The target is phosphoribosyl-AMP cyclohydrolase.

Target sequence: MEARPLATPEEAWRIASSLRYRHIEGTVVAVVQDVETKEVLMVGHMDPIAVVLTLTTGLAHYYSTTRKRIWLKGETSGHYQIVKEFRSDCDGDAVVIKVVQIGAACHTGSRSCFESKYSLIKALKLSLRHG

Starting nanobody, numbered sequentially along the chain: QVQLQESGGGLVQAGGSLRLSCAASGRTSSSFLMGWFRQAPGTEREFVAAIAWSSDYTYYADSVKGRFTISIDKAKNTVYLQMNSLKPEDTAVYYCAALAPYTRRGPYDYWGQGTQVTVSS

Structure prediction before any mutation:
């Protein structure tokens, strides 16, 4: 699977300029889905440069609120995210990206950051009447 | 509201250097993205370089990578483009551009008037 640009630099600038970076530290929220399974792998932040780099390289880049810098997902681990689709929401303050996930999305080694057993809360079983 | 004033353009021989400046006034948020575009006669405006104000992360068009350096002086609200090893194909009007964060009222981007760079062979 090979990364391919989603946009030229000029198109990427236009797309980045159309978003509303109103969340923490001037970012949009990025919801990351596996392109095949549609499983949510992680949630990240993108500033305007992270959006441009993501679109022009086809590799997911995020803004780290902890390190105050842009990082290429997988730059250390090799667990890159090859972006196949980039879509903004109706308000322009969030995007969903569909990716081919190389290796694990989560630093814990899990494919998804949402695989913790103890974080799972399900609706109550209603086989009996509420009571 | 952001206003952009470019300076530093001019005539230079191939192989020479120029430093462009873009002073930003009005807003100074850390979410600010600034960059440079250029346009030669009869062509579409093309991206040159950008810098994220908050992270200092830089991005360059392939055609200028290794020759041009974008930098920022946050105290002066000024972005610079150091252009080295200039070639005749770098001849263009250079525009400073900025993305405003968090605005709900108007355009998300701002553009300067442009400064001419001419590289003679």
């Amino acid at each position: 699977m090979e990364a391919r640009p989603l946009a030229t630099p000029e198109e990427a600038w236009r797309i980045a300029s159309s978003l509303r970076y109103r969340h923490i530290e001037g970012t949009v929220v990025a919801v990351v889905q596996d392109v095949e399974t549609k499983e949510v792998l992680m949630v990240g932040h993108m500033d305007p440069i992270a959006v441009v780099l993501t679109l022009t390289t086809g590799l997911a880049h995020y803004y780290s609120t902890t390190r105050k810098r842009i990082w290429l997902k997988g730059e250390t681990s090799g667990h890159y995210q090859i972006v196949k689709e980039f879509r903004s929401d109706c308000d322009g303050d969030a995007v969903v990206i569909k990716v081919v996930q190389i290796g694990a999305a989560c630093h814990t080694g899990s494919r998804s950051c949402f695989e913790s057993k103890y974080s799972l809360i399900k609706a109550l079983k209603l086989s009996l009447r509420h009571g | 509201q952001v206003q952009l004033q470019e300076s530093g353009g001019g005539l230079v021989q191939a192989g020479g250097s120029l430093r462009l400046s873009c002073a930003a006034s009005g807003r100074t948020s850390s979410s600010f993205l600034m960059g440079w575009f250029r346009q030669a006669p009869g062509t579409e405006r093309e991206f040159v370089a950008a810098i994220a104000w908050s992270s200092d992360y830089t991005y360059y068009a392939d055609s200028v990578k290794g020759r041009f350096t974008i930098s920022i002086d946050k105290a002066k609200n000024t972005v610079y483009l150091q252009m080295n090893s200039l070639k005749p194909e770098d001849t263009a009007v250079y525009y400073c551009a900025a993305l405003a964060p968090y605005t709900r009222r108007g355009p998300y981007d701002y553009w300067g008037q442009g400064t001419q760079v001419t590289v003679s062979s």

All structures and effects were computed rather than measured, with each outcome drawn from a comparison of predicted interfaces.

## Mutant 1: L99F+R104N

Predicted engagement of the target by the L99F+R104N mutant waned. In the parent, the starting design, CDR3 residue Leu99 packed against the target's Trp13, Ser17 and Pro48, while Arg104 only grazed its Arg20. The mutant could not be placed reliably. A rigid ring may have been too bulky at 99, though the substitutions were not separated.

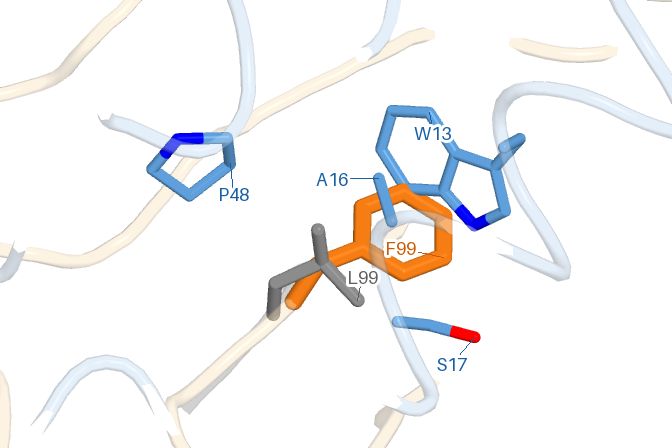
L99F laid onto the parent's pose near target Trp13, Ala16, Ser17 and Pro48, with the old side chain gray, the new one orange and target residues blue. Only one of the repeated predictions is pictured each time, with dashes for its possible hydrogen bonds; the text follows the consensus of the predictions, so the two can differ.

## Mutant 2: Y59N+L99G

Once Y59N+L99G was introduced, the nanobody became a much weaker binder in the prediction. CDR2 residue Tyr59 had lain against the target's Leu53 and Thr56, hydrogen-bonding to the latter. No dependable pose emerged, plausibly because shrinking both Tyr59 and Leu99 stripped away much of the nonpolar surface facing the target's helices.

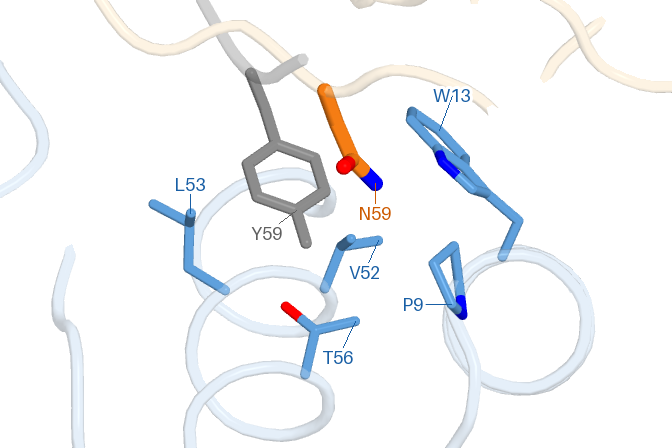
Y59N with target Pro9, Trp13, Val52, Leu53 and Thr56.

## Mutant 3: S55Y+Y57E

The S55Y+Y57E mutant was modelled as a worse binder than the parent. In CDR2, Ser55 had touched the target's Arg69, and Tyr57 its Leu53. The new binding mode was uncertain, so crowding at 55 could not be distinguished from the cost of a negative charge beside a leucine.

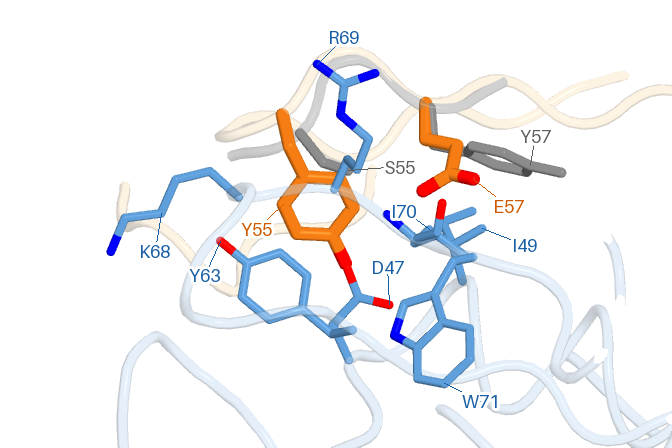
S55Y+Y57E laid onto the parent's pose, with target residues including Ile49, Lys68, Arg69 and Ile70.

## Mutant 4: S31I

Following S31I, the target was predicted to be bound less well. Ser31, in CDR1, had only brushed the target's Glu25, Gly26 and Pro48, and the mutant had no settled pose. Such light contacts did not explain the loss, although a branched, nonpolar side chain may suit this partly polar edge poorly.

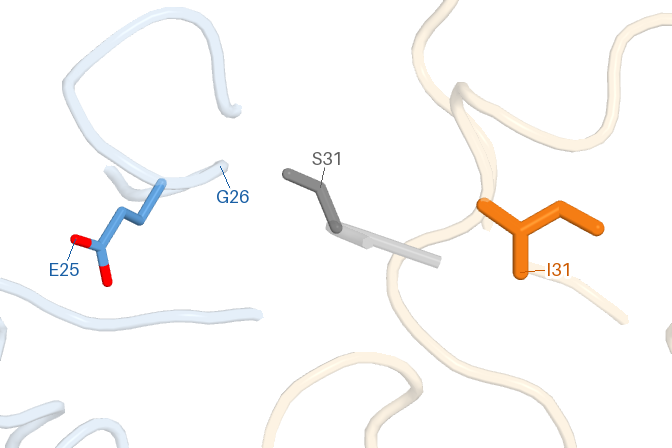
S31I laid onto the parent's pose beside target Glu25 and Gly26.

## Mutant 5: L33M+P101S

L33M+P101S likely made the nanobody a far tighter binder, and this mutant became the parent. The pose shifted. In CDR1, Leu33 had packed against the target's Trp13, Pro48 and Ile49; Met33 kept Trp13 and Ile49 and reached Val52 and Leu53. In CDR3, Pro101 had made no consistent contact, whereas Ser101 met the target's Asp47 and Pro48.

The binder also gained hydrogen bonds from Ser31 to target Asp47 and from Tyr108 to the backbone of target Tyr21, while some packing by its Ala52, Leu99 and Tyr102 lapsed. Flexible methionine may have fitted the hydrophobic patch better, and removing proline may have freed the loop, but neither was tested alone.

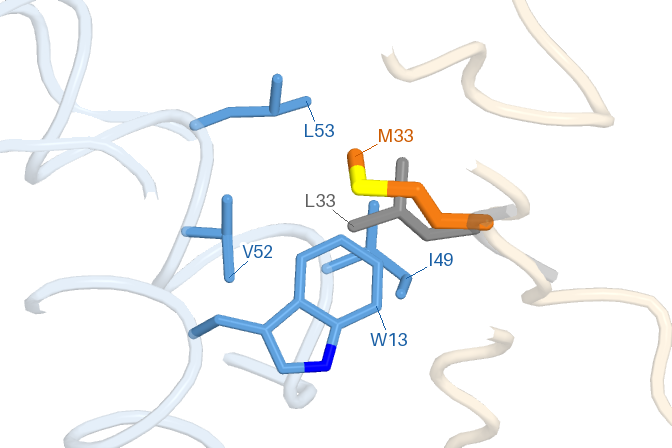
L33M with target Trp13, Ile49, Val52 and Leu53, the old binder laid onto the new pose.

## Mutant 6: S31I+Y102S

For the S31I+Y102S mutant, predicted affinity fell steeply, and no reliable pose was found. The parent's Ser31 now hydrogen-bonded to target Asp47, which an isoleucine side chain cannot do. Tyr102, in CDR3, had no stable target contact, so its share of the loss was unclear.

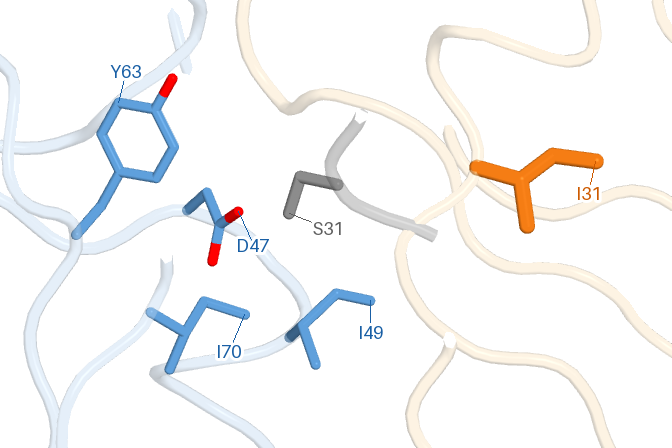
S31I laid onto the parent's pose near target Asp47, Ile49, Tyr63 and Ile70.

## Mutant 7: F32S+A100V

Modelled engagement by the F32S+A100V mutant weakened. Before and after, CDR1 position 32 only skimmed the target's Ile49, and CDR3 position 100 its Pro48. The binder's Ser31 lost its hydrogen bond to target Asp47, however, suggesting an indirect effect on loop placement.

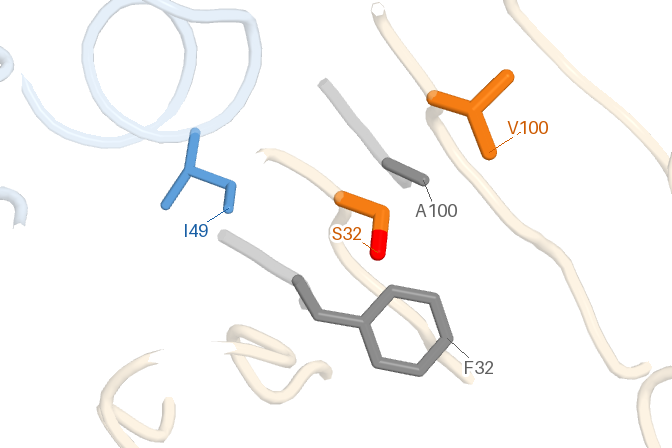
F32S+A100V with target Ile49.

## Mutant 8: Y59W

With Y59W introduced, the nanobody became a much tighter binder in the model, and the substitution was kept. In the parent's shifted pose, Tyr59 had packed only against the target's Pro9. Trp59 retained that contact, extended across Val52, Leu53 and Thr56, and hydrogen-bonded to Thr56. The larger indole probably bridged the two helices better while still offering a polar group.

Elsewhere, the binder's Tyr57, Leu99 and Ser101 picked up target Thr57, Ser17 and Tyr21, respectively, while Met33, Phe37 and Leu99 gave up some packing.

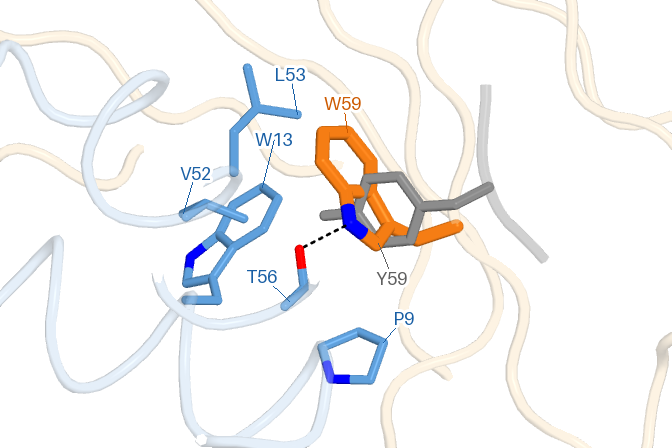
Y59W with target Pro9, Trp13, Val52, Leu53 and Thr56.

## Mutant 9: F32M+Y57K

The F32M+Y57K mutant was predicted to be about as good a binder as the parent, which was retained. Met32, like Phe32, only grazed target Ile49. Tyr57 had rested on the target's Leu53 and Thr57, whereas Lys57 scarcely reached Leu53. A new hydrogen bond from the binder's Arg104 to the backbone of target Arg22 may have offset that loss.

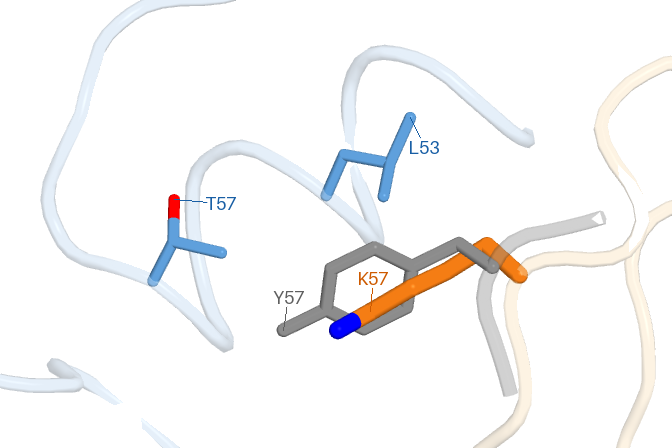
Y57K with target Leu53 and Thr57.

## Mutant 10: L99I

After L99I, the target was expected to be bound about as well as before, and the parent stayed. Ile99 preserved leucine's contacts with the target's Trp13, Ser17 and Pro48 and added Ala16. The binder's Ala52 gained target Ile49, but its Tyr57 and Tyr108 lost target Thr57 and Ser17, respectively. The site appeared to accept either isomer.

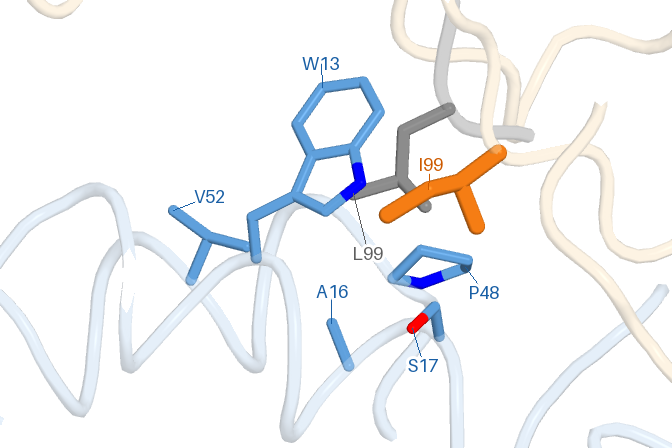
L99I with target Trp13, Ala16, Ser17, Pro48 and Val52.

## Mutant 11: L99W

L99W likely made the nanobody a far looser binder. Leu99 had sat among the target's Trp13, Ser17 and Pro48, and with tryptophan there the complex could not be modelled confidently. A space that accepted leucine or isoleucine was probably too small for an indole.

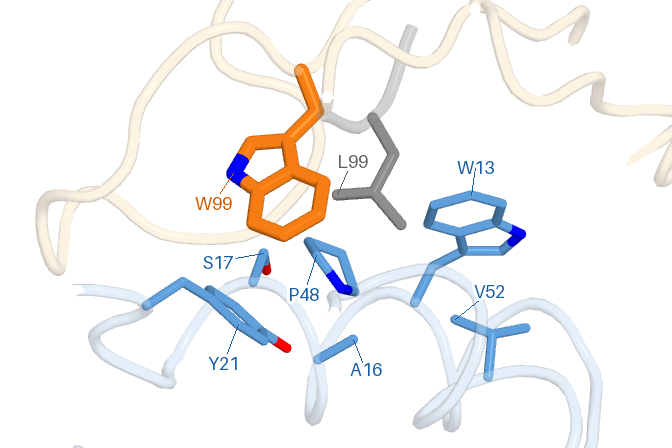
L99W with target Trp13, Ala16, Ser17, Tyr21, Pro48 and Val52.

## Mutant 12: A50L

For the A50L mutant, computed affinity dropped. Ala50, in CDR2, had lightly touched target Trp13, and Leu50 packed against it. The binder's Asp109 also gained Trp13, while Tyr108 lost target Ser17. The contacts gave no clear cause, though leucine may have crowded an already well-enclosed ring.

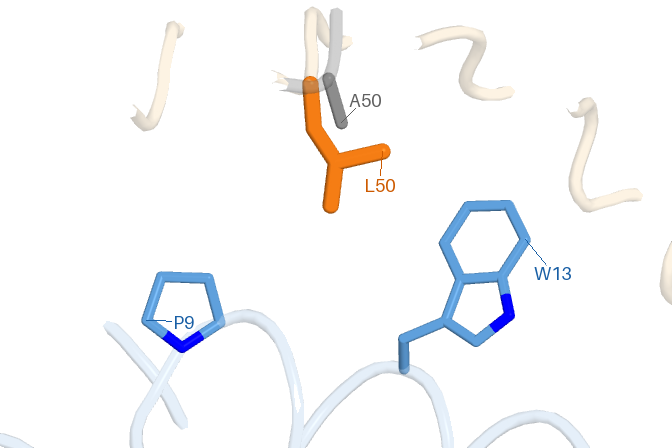
A50L with target Pro9 and Trp13.

## Mutant 13: L99F+A100V

Predicted engagement by the L99F+A100V mutant waned sharply. Phe99 kept leucine's partners and added the target's Ala16 and Tyr21, but Val100 lost alanine's light touch on Pro48. The binder's Ser101 lost a hydrogen bond to the backbone of target Gly26, and its Asp109 and Tyr57 lost target Ser17 and Thr57, respectively. Extra bulk may have displaced CDR3; both substitutions had appeared in earlier unfavorable pairs, so neither could be singled out.

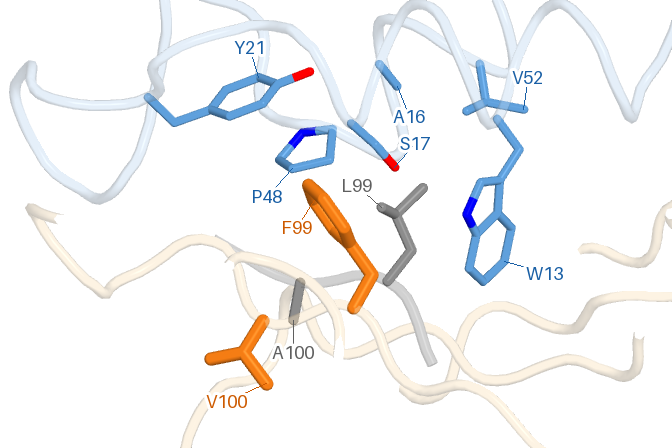
L99F+A100V with target Trp13, Ala16, Ser17, Tyr21, Pro48 and Val52.

## Mutant 14: A100G+D109S

Once A100G+D109S was introduced, modelled binding was neither tighter nor weaker, and the parent stood. Gly100 skimmed target Pro48 as alanine had. At the end of CDR3, Asp109 had packed against target Ser17, whereas Ser109 hydrogen-bonded to Trp13, apparently an even exchange.

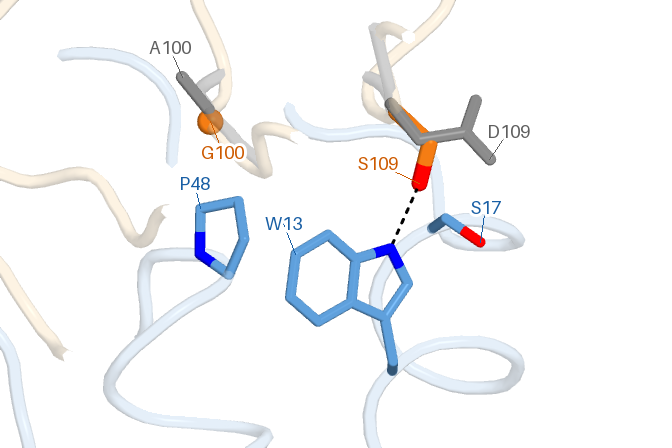
A100G+D109S with target Trp13, Ser17 and Pro48.

## Mutant 15: F32S+L99I

The F32S+L99I mutant was predicted to be a better binder and became the parent. Ile99 again added target Ala16 to leucine's contacts, and Ser32, like Phe32, only brushed Ile49. The binder's Ser31, Met33 and Ala52 gained packing on target Asp47, Pro48 and Ile49, respectively. Its Tyr57 lost target Thr57, and Tyr108 lost both Ser17 and the hydrogen bond to the Tyr21 backbone.

Since L99I alone had been neutral, F32S appeared to supply the gain in this background, perhaps by letting its CDR1 neighbors settle closer. It had not helped enough to show a benefit alongside A100V.

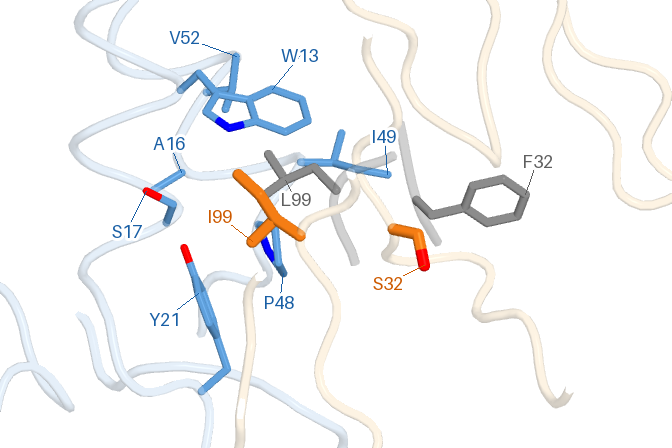
F32S+L99I with target residues including Trp13, Ala16, Ser17, Pro48 and Ile49.

## Mutant 16: S30G+W59Y

Following S30G+W59Y, the target was predicted to be bound less well, and the pose shifted. Gly30, in CDR1, lost serine's faint contact with target Ile49. Tyr59 kept the target's Val52, Leu53 and Thr56, including the hydrogen bond, but no longer reached Pro9. The binder's Ser31 lost target Asp47 and Met33 lost Val52, while Tyr57 gained Ile70 and Tyr102 gained Arg20 and Arg22. The result agreed with the earlier advantage of tryptophan at 59, although S30G may have contributed.

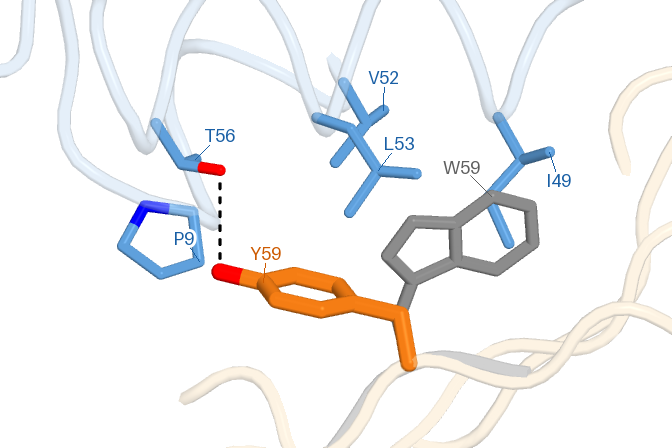
W59Y with target Pro9, Ile49, Val52, Leu53 and Thr56, the old binder laid onto the new pose.

## Final design

The best design was mutant 15, carrying F32S+L33M+Y59W+L99I+P101S. It had a confidently modelled interface and was predicted to bind far better than the start.

Final sequence: QVQLQESGGGLVQAGGSLRLSCAASGRTSSSSMMGWFRQAPGTEREFVAAIAWSSDYTWYADSVKGRFTISIDKAKNTVYLQMNSLKPEDTAVYYCAAIASYTRRGPYDYWGQGTQVTVSS

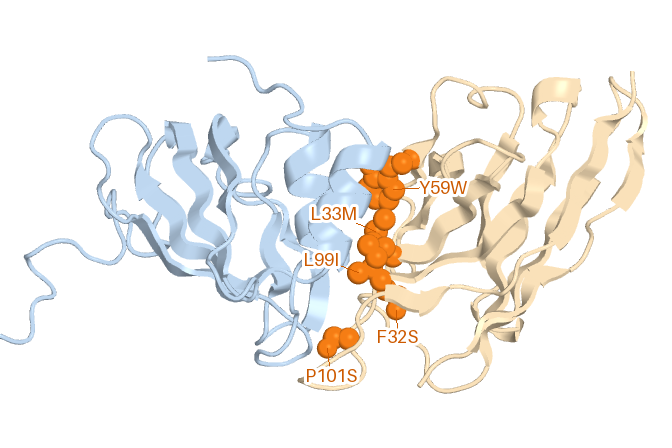
The final complex, with the target pale blue, the binder pale orange and side chains that differ from the start as orange spheres.

## What the predictions favored

The predictions favored a close nonpolar fit to the target's helices. Target Trp13 was enclosed by the binder's Met33, Ala50, Ala97, Ile99 and framework Phe37, while framework Phe47 covered target Pro9 and Glu10 and made a backbone hydrogen bond to Glu10. Position 59 did best with tryptophan, spanning the target's Pro9, Val52, Leu53 and Thr56. Position 99 suited a medium aliphatic side chain, and methionine at 33, introduced with Ser101, covered target Pro48, Ile49 and Val52.

Along the target's loops, small polar residues were favored: Ser31 bonding to Asp47 and Ser101 to the Tyr21 backbone, with the binder's Tyr108 resting on target Arg20 and Tyr21. Serine at 32 helped alongside Ile99.

The clearest choices to avoid were tryptophan at 99, isoleucine at 31 and leucine at 50. Phenylalanine or glycine at 99, valine at 100, asparagine at 59 and S55Y+Y57E were also disfavored, though only tested in pairs. Added bulk paid off where it bridged the target's helices, but not beside the already enclosed Trp13.